Reading an antibody interface on a four helix bundle

The target is a four helix bundle protein from Cytophagales, possibly a single domain of it: MDNAMEDTVNEFWVLEPGAVYEQKPNAILDKSFAFAIRIIKLHKWLHKKHIDIAPLAKQVLRSGTSIGANAEEADAAFTKKEFASKLGISLKEAKETRYWLRLLHATEYIDEAMFTSLHTDTNELMRLLIAILKTTRESLR

The starting binder is an antibody Fv: VH: EVKLVESGGGLVKPGGSLKLSCTASGITDNTQKMSWVRQIPEKRLEWVASIFYVGTTYYPDSVKGRFTISRDNVRNILYLQMSSLRSEDTALYYCARGTAFAYWGQGTLVTVSS VL: DIVMTQAAFSNPVTLGTSASISCRSTKSLAYSPDLQGLYWYLQKPGQSPQLLIYQATNRFSGVPDRFSSSGSGTDFTLRISRVEAEDVGVYYCAQDYLLTVTFGGGTKLEIK

Folding the sequences together gives this model.
Amino acid sequence: MDNAMEDTVNEFWVLEPGAVYEQKPNAILDKSFAFAIRIIKLHKWLHKKHIDIAPLAKQVLRSGTSIGANAEEADAAFTKKEFASKLGISLKEAKETRYWLRLLHATEYIDEAMFTSLHTDTNELMRLLIAILKTTRESLR
Amino acid sequence: EVKLVESGGGLVKPGGSLKLSCTASGITDNTQKMSWVRQIPEKRLEWVASIFYVGTTYYPDSVKGRFTISRDNVRNILYLQMSSLRSEDTALYYCARGTAFAYWGQGTLVTVSS
Amino acid sequence: DIVMTQAAFSNPVTLGTSASISCRSTKSLAYSPDLQGLYWYLQKPGQSPQLLIYQATNRFSGVPDRFSSSGSGTDFTLRISRVEAEDVGVYYCAQDYLLTVTFGGGTKLEIK
Repeated sequence: MDNAMEDTVNEFWVLEPGAVYEQKPNAILDKSFAFAIRIIKLHKWLHKKHIDIAPLAKQVLRSGTSIGANAEEADAAFTKKEFASKLGISLKEAKETRYWLRLLHATEYIDEAMFTSLHTDTNELMRLLIAILKTTRESLR
Repeated sequence: EVKLVESGGGLVKPGGSLKLSCTASGITDNTQKMSWVRQIPEKRLEWVASIFYVGTTYYPDSVKGRFTISRDNVRNILYLQMSSLRSEDTALYYCARGTAFAYWGQGTLVTVSS
Repeated sequence: DIVMTQAAFSNPVTLGTSASISCRSTKSLAYSPDLQGLYWYLQKPGQSPQLLIYQATNRFSGVPDRFSSSGSGTDFTLRISRVEAEDVGVYYCAQDYLLTVTFGGGTKLEIK
């Protein structure tokens, strides 16, 4: 059985009943965009203060901004399978970004306050992506 | 060292309006999410508004349509415009910074009473 | 809405012994111990709340290692080893699932 005419990407965003969405119809898009801005500022700061780590800073910039870019591609998908595939890439990029942030912290390129702030936001994105992917994949059964 | 100082609290009648401010100093990264959290007389904490650097806002149903959060990213000032105030809005209002609410001010008291 | 439930009082503890404070949510806050939207705060008498633990397992900067948090899904516990007099206050858990934040009612830590 196939209900394909009901499989638009905009109908697959999953939020809990009673969540506040009136101002933010797509929380992952909004939050990932805000995060990308923070990553760009981190990259500028690393470039200015720690030019010696520039190759890693470039990796953080790529992975951190790719979370939202892939979520935007998922929003444009025509099928649930395409949506889940693109959003899965966002989740992989978020995991990679978390690894880079942990590494920068462990090697003292970023301090504890900067790490806690970015780490918290990265984990929030991961939780949202996992929740959306779980619901989307369950609806494909 | 991050320091948050709230101001603008006071006594107001039901149906009235009040604007709160929170000034931040010691900020090296002004892109963090900012929030207002109130403490009701029974010591319960209640989140009332959040705003992202880019201006995106979130509110619980209890204050939606009556409260407006805004921020000045250049001066590092957070605002809360409250209108149609009710007695149940009486609380100590804290400014908080970051998604984890890592930094808090000392609060400013709002009393809504006839 | 996700309701966060805490007992209003802990069992009184003797200084230097361990205390545990429980928090329960009406909905699972995550699927793994290190990726959950759960937070612990301490409000000492006359002070603003202060962050102790973010996202279930991470101690905030400057928080002594005698504070730890465990649990997952719907049940969470804050543990304080070697309780000190300065630990007196009200402990709040909170969740930030999706777009909303809700706090527990707070648990007052009492010293005998």

Numbering is sequential along each chain. Binder residues are marked heavy or light, and all others belong to the target. The heavy chain mainly faces the helix bearing Lys31, Ala34 and Arg38, while the light chain lies along the helix bearing Thr116, Asn123 and Arg127 and reaches a loop around Glu16.

All structures and outcomes here express a model's prediction of the interface, and none comes from an experiment. Each variant is built on and compared with the reference, the best design so far.

We begin with light p.Leu35Ile in CDR-L1, where leucine rests against Asn123, Met126 and Arg127. The calculation strongly disfavors it and finds no reliable binding arrangement. Isoleucine is equally hydrophobic but branches closer to the backbone, so shape probably matters here.

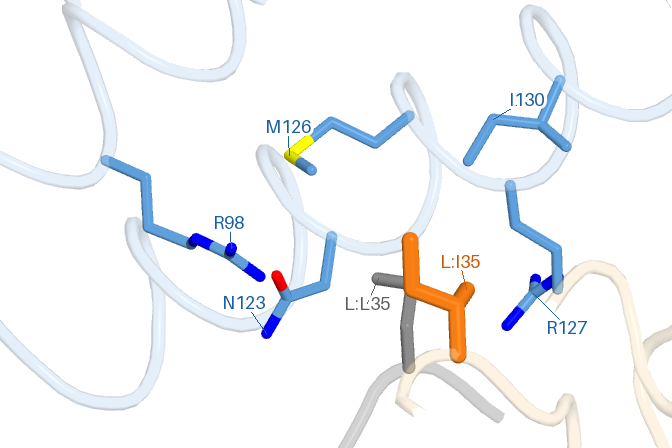
Light p.Leu35Ile near Asn123, Met126 and Arg127, with the old side chain gray, the new one orange and target residues blue. Each close-up shows one of several predicted models, with close polar atoms joined by dashes; the discussion ignores those that don't recur across predictions.

The next variant combines light p.Asp34Glu, p.Gly37Phe and p.Tyr97Asp. Light Asp34 grazes Arg98 and Asn123, light Gly37 grazes Arg127, and light Tyr97 hydrogen bonds to Glu16. The set is heavily disfavored, and its placement is uncertain. A ring replacing glycine might crowd CDR-L1, but no mutation can be singled out.

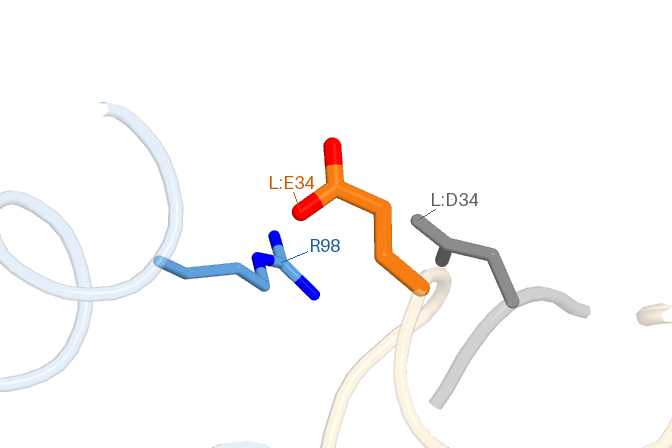
Light p.Asp34Glu beside target Arg98.

Light p.Tyr54Ala alters a framework residue that lies against Thr116 and hydrogen bonds to His119. The calculation disfavors this by a wide margin and cannot position the antibody with confidence. A methyl group presumably cannot cover the helix surface that the ring does.

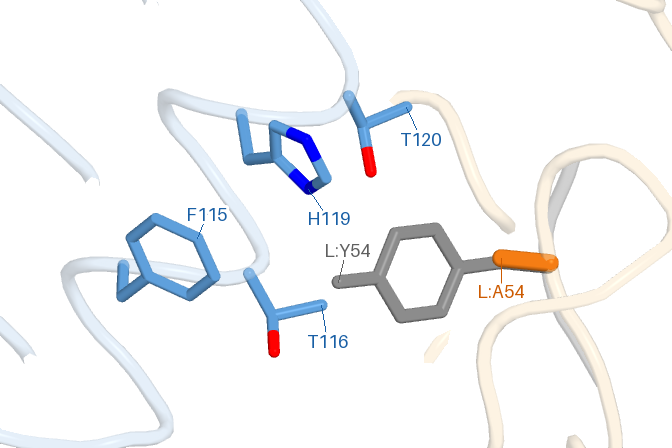
Light p.Tyr54Ala with Thr116, His119 and Thr120.

Now take light p.Tyr31Trp, p.Leu35Phe and p.Tyr97His. The original residues contact, respectively, Ile130, the patch around Met126, and Glu16. The variant is strongly disfavored, with no dependable complex. Larger rings may overfill the space under CDR-L1, although the histidine could also contribute.

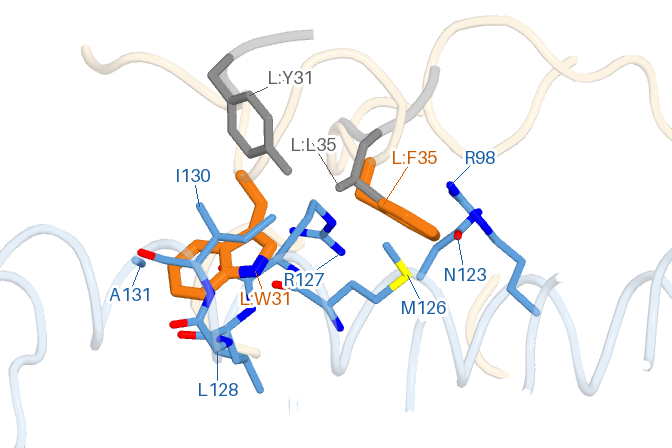
Light p.Leu35Phe and p.Tyr31Trp near Met126, Arg127 and Ile130.

In CDR-L3, light p.Asp96Pro replaces an aspartate that forms a salt bridge with Arg127 but also sits near the like charge of Glu124. It is sharply disfavored, and the model settles on no trustworthy orientation. Besides removing the charge, proline restricts the backbone and lacks an amide hydrogen, which may distort the loop.

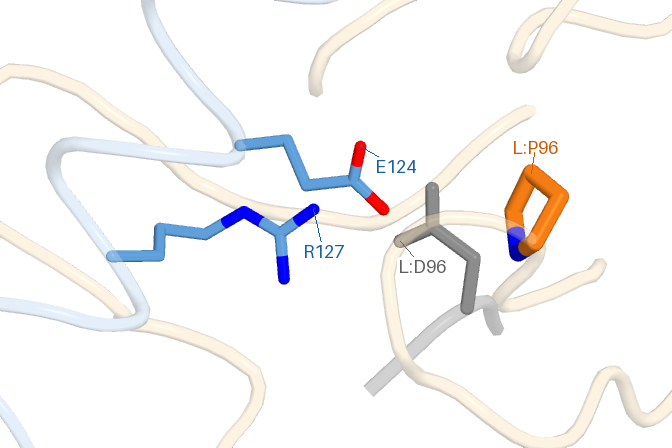
Light p.Asp96Pro with Glu124 and Arg127.

Light p.Leu35Lys returns to the leucine lying on Asn123, Met126 and Arg127. The calculation strongly disfavors lysine, leaving the docking unresolved. A positive charge next to Arg127 is a plausible liability, as is the loss of leucine's branched, nonpolar tip.

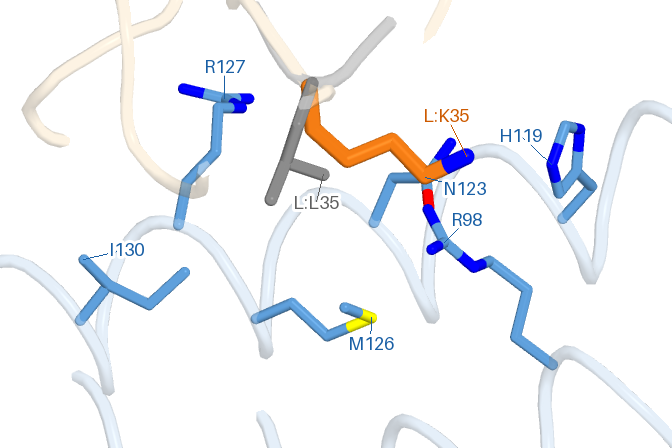
Light p.Leu35Lys among Asn123, Met126 and Arg127.

Heavy p.Thr56Tyr and p.Thr57Trp come together with light p.Asp96Arg. The CDR-H2 threonines skim Asp30 and Gln23, respectively, and the aspartate pairs with Arg127. This combination is greatly disfavored and yields no credible arrangement. Added bulk in CDR-H2 or repulsion from Arg127 could each be responsible.

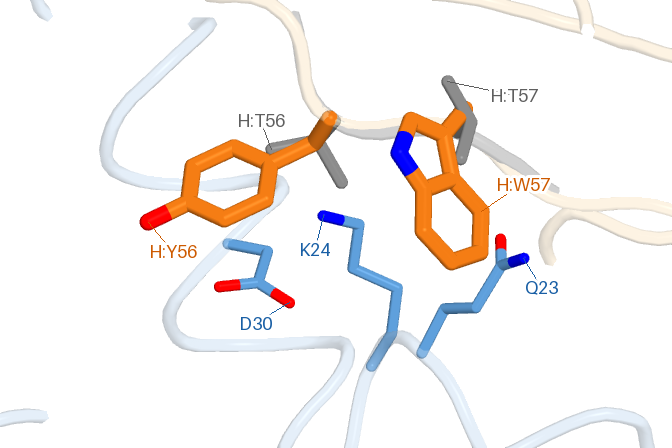
Heavy p.Thr56Tyr and p.Thr57Trp near Gln23 and Asp30.

Consider light p.Leu99Met, at a CDR-L3 residue nestled against Tyr21 and Ala27. The calculation disfavors it heavily, with no reliable placement. Methionine is more flexible and may fill this spot less well, though the contacts do not explain so large an effect.

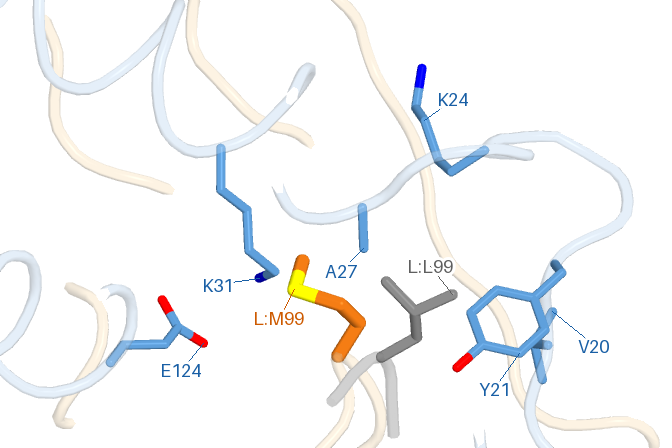
Light p.Leu99Met near Tyr21 and Ala27.

Another variant joins heavy p.Asn30Asp to light p.Leu35Lys and p.Tyr97Asp. The asparagine brushes Lys41, the leucine covers the Met126 patch, and the tyrosine bonds to Glu16. The result is strongly disfavored, and the complex is poorly defined. The lysine has this effect by itself, so we learn little about its companions.

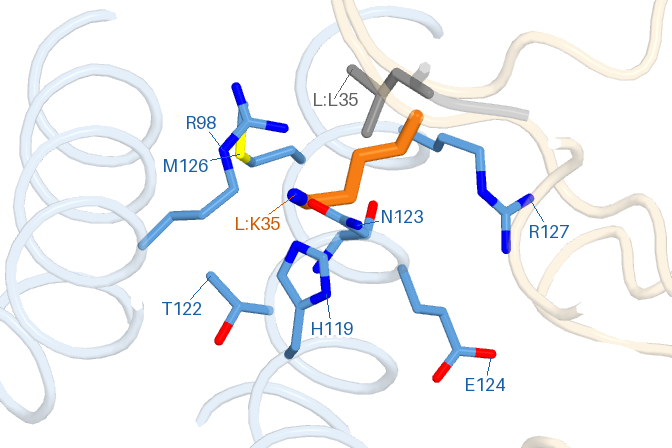
Light p.Leu35Lys with Asn123, Met126 and Arg127.

Next come heavy p.Phe52Glu and p.Thr56Ser with light p.Tyr97Glu. The phenylalanine, in CDR-H2, lies on Lys31 and Ala34, the threonine skims Asp30, and the tyrosine bonds to Glu16. The calculation favors this variant, and all three mutations enter the reference.

Heavy Glu52 forms a salt bridge with Lys31, despite being near Glu124. Heavy Ser56 hydrogen bonds to Asp30, and light Glu97 pairs with Arg127. Elsewhere, heavy Lys33 gains a salt bridge with Glu124, while light Gln55 loses a bond to the Thr120 backbone. Better charge matching is a likely reason for the gain, but the credit belongs to the set.

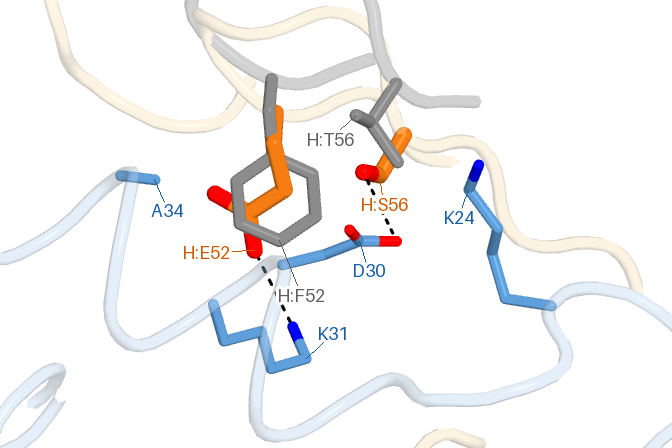
Heavy p.Phe52Glu and p.Thr56Ser with Asp30, Lys31 and Ala34.

Heavy p.Val54Arg changes a CDR-H2 valine that sits against Phe33 and Ala34. It is favored and is carried forward. The arginine lies along Asp30 and Phe33 and hydrogen bonds to the Leu29 backbone, while its own backbone bonds to Asp30. Heavy Asp29 gains a salt bridge with Lys41, and heavy Lys33 loses its bridge with Glu124. Arginine probably suits this position because its long stem preserves nonpolar contact while its tip donates hydrogen bonds.

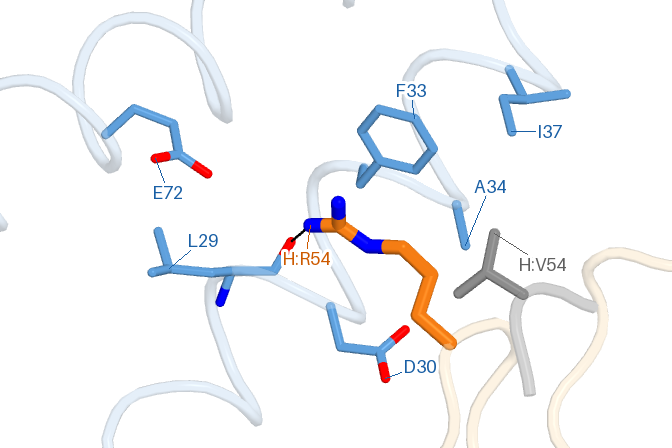
Heavy p.Val54Arg with Leu29, Asp30 and Phe33.

Heavy p.Ser56Thr restores the original residue where serine now bonds to Asp30 through both backbone and side chain. The calculation is essentially indifferent, so the reference keeps serine. Threonine preserves those bonds and also touches Ala27. Either small hydroxyl residue seems adequate, which suggests that serine was not the main source of the earlier gain.

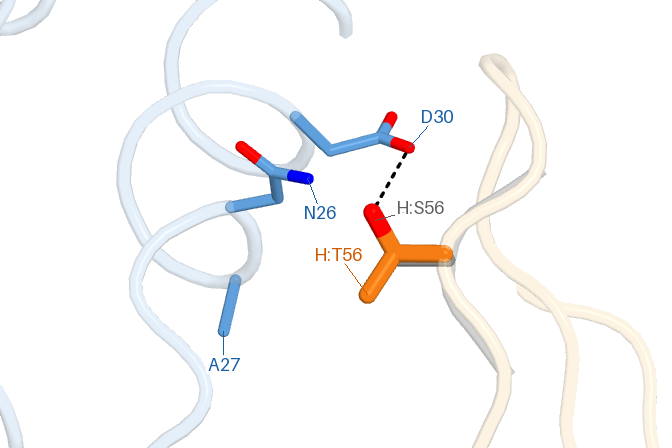
Heavy p.Ser56Thr near Asn26, Ala27 and Asp30.

Now heavy p.Gln32His accompanies light p.Ser32Glu and p.Asp96Ser. The glutamine, in CDR-H1, hydrogen bonds to Ser117, and the serine has no lasting target contact. The aspartate holds Arg127 by a salt bridge and a backbone hydrogen bond, with Glu124 nearby. The variant is favored by the calculation and becomes the reference.

Heavy His32 keeps the Ser117 bond and adds packing against Arg38, while light Glu32 makes no persistent contact. Light Ser96 retains the backbone bond to Arg127, so the salt bridge is dispensable in this setting. Elsewhere, light Tyr39 gains contact with Thr120 and light Tyr54 loses its bond to His119. Added packing and less repulsion from Glu124 may both help, but their shares are unknown.

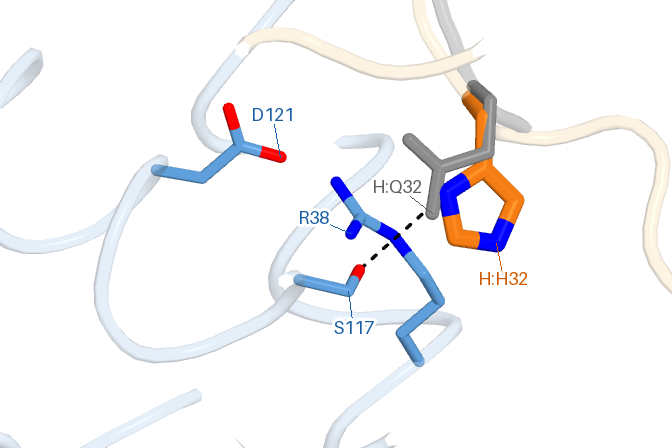
Heavy p.Gln32His with Arg38, Ser117 and Asp121.

Heavy p.Tyr58Gln is combined with light p.Gly37Tyr and p.Tyr39Val. Heavy Tyr58 rests on Ala27, light Gly37 grazes Arg127, and light Tyr39 rests on Thr120. The calculation disfavors the set. Light Tyr37 packs against Asn123 and Arg127 and bonds to the Asn123 backbone, but the glutamine hardly reaches Ala27 and the valine loses steady contact. Heavy Ser56 also loses its bonds to the backbone of Pro25 and Asn26. The new ring apparently does not repay these losses.

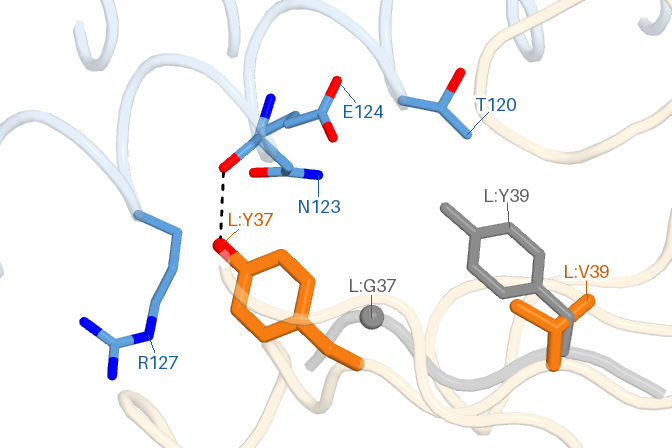
Light p.Gly37Tyr and p.Tyr39Val near Thr120, Asn123 and Arg127.

Take heavy p.His32Trp and p.Gly55Tyr with light p.Asp34Gln. The histidine contacts Arg38 and Ser117, and the glycine backbone bonds to Asp30. The aspartate now forms salt bridges with Arg98 and Arg102 and a backbone bond to Asn123. This variant is disfavored. Tryptophan spreads over Arg38, Ala113 and Ser117 but gives up the hydrogen bond, tyrosine finds no stable partner, and glutamine keeps only the backbone bond. Lost polar interactions probably outweigh the extra packing, though no single mutation is isolated.

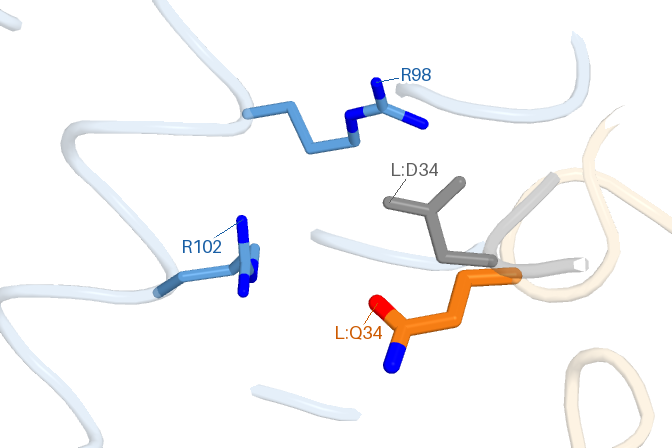
Light p.Asp34Gln beside Arg98 and Arg102.

Heavy p.Arg54His and p.Ala100Gly are next, along with light p.Gly37Val. The arginine lies on Pro25, Asp30 and Phe33 and bonds to the Leu29 backbone. The alanine, in CDR-H3, skims Thr116 and Thr120, and the glycine skims Arg127. The calculation strongly disfavors the combination. Histidine still contacts Asp30 and Phe33 but no longer reaches Pro25 or Leu29. Heavy Gly100 only brushes Thr120, and light Val37 packs against Arg127. Losing arginine's reach is a plausible cause, although changing which loop positions hold glycine may matter too.

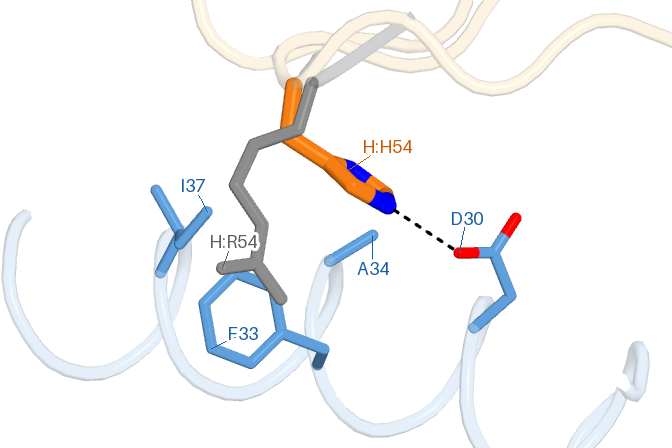
Heavy p.Arg54His with Asp30, Phe33 and Ala34.

Heavy p.Glu52Lys reverses the charge of a residue that lies against Asp30 and Lys31, forms a salt bridge with Lys31, and sits near Glu124. It is heavily disfavored, and no convincing complex emerges. Although acidic residues are nearby, pairing with Lys31 appears to dominate, and lysine would turn that attraction into repulsion.

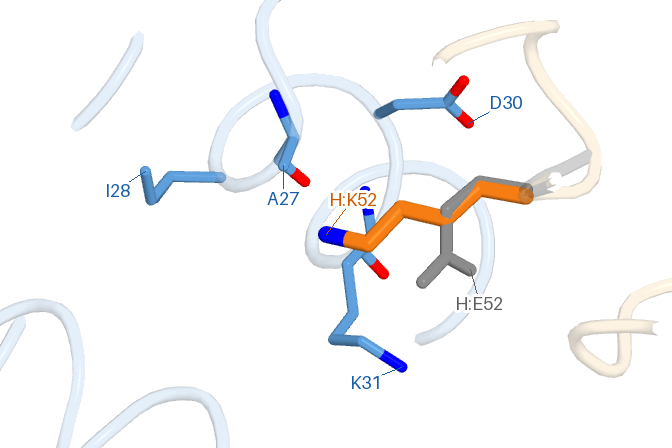
Heavy p.Glu52Lys near Asp30 and Lys31.

The best design carries heavy p.Gln32His, p.Phe52Glu, p.Val54Arg and p.Thr56Ser, with light p.Ser32Glu, p.Asp96Ser and p.Tyr97Glu. The calculation strongly favors it over the start and predicts its interface with confidence.

Its sequence is: VH: EVKLVESGGGLVKPGGSLKLSCTASGITDNTHKMSWVRQIPEKRLEWVASIEYRGSTYYPDSVKGRFTISRDNVRNILYLQMSSLRSEDTALYYCARGTAFAYWGQGTLVTVSS VL: DIVMTQAAFSNPVTLGTSASISCRSTKSLAYEPDLQGLYWYLQKPGQSPQLLIYQATNRFSGVPDRFSSSGSGTDFTLRISRVEAEDVGVYYCAQSELLTVTFGGGTKLEIK

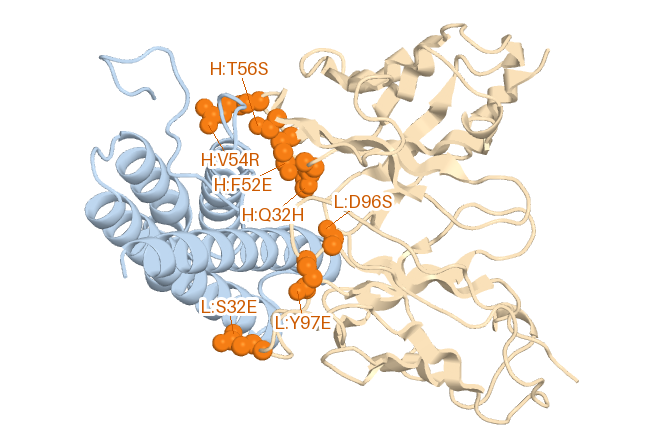
The whole final complex, with the target pale blue, the binder pale orange and side chains that differ from the start as orange spheres.

What, then, does this target want? In CDR-H2, the predictions favor an acid at heavy 52 facing Lys31, arginine at heavy 54 reaching across Phe33 to the Leu29 backbone, and serine or threonine at heavy 56 bonding to Asp30. On the light chain, they favor keeping leucine at 35 against Met126 and Arg127, leucine at 99 against Tyr21 and Ala27, and tyrosine at 54 against Thr116.

Other preferences rest only on combined mutations and are less certain. These include histidine at heavy 32 between Arg38 and Ser117, aspartate at light 34 facing Arg98 and Arg102, tyrosines at heavy 58 and light 39, and glycines at heavy 55 and light 37. The same holds for light Ser96 and light Glu97, which in the best design engage Arg127 through their backbones.

The predictions argue against lysine at heavy 52 or light 35, proline at light 96, and trimming light Tyr54 to alanine. Even conservative replacements of light Leu35 and light Leu99 are disfavored, at least in the starting design. Overall, the calculation favors acids facing the target's basic residues, hydrogen bonds around Asp30, and closely fitted nonpolar side chains over added bulk.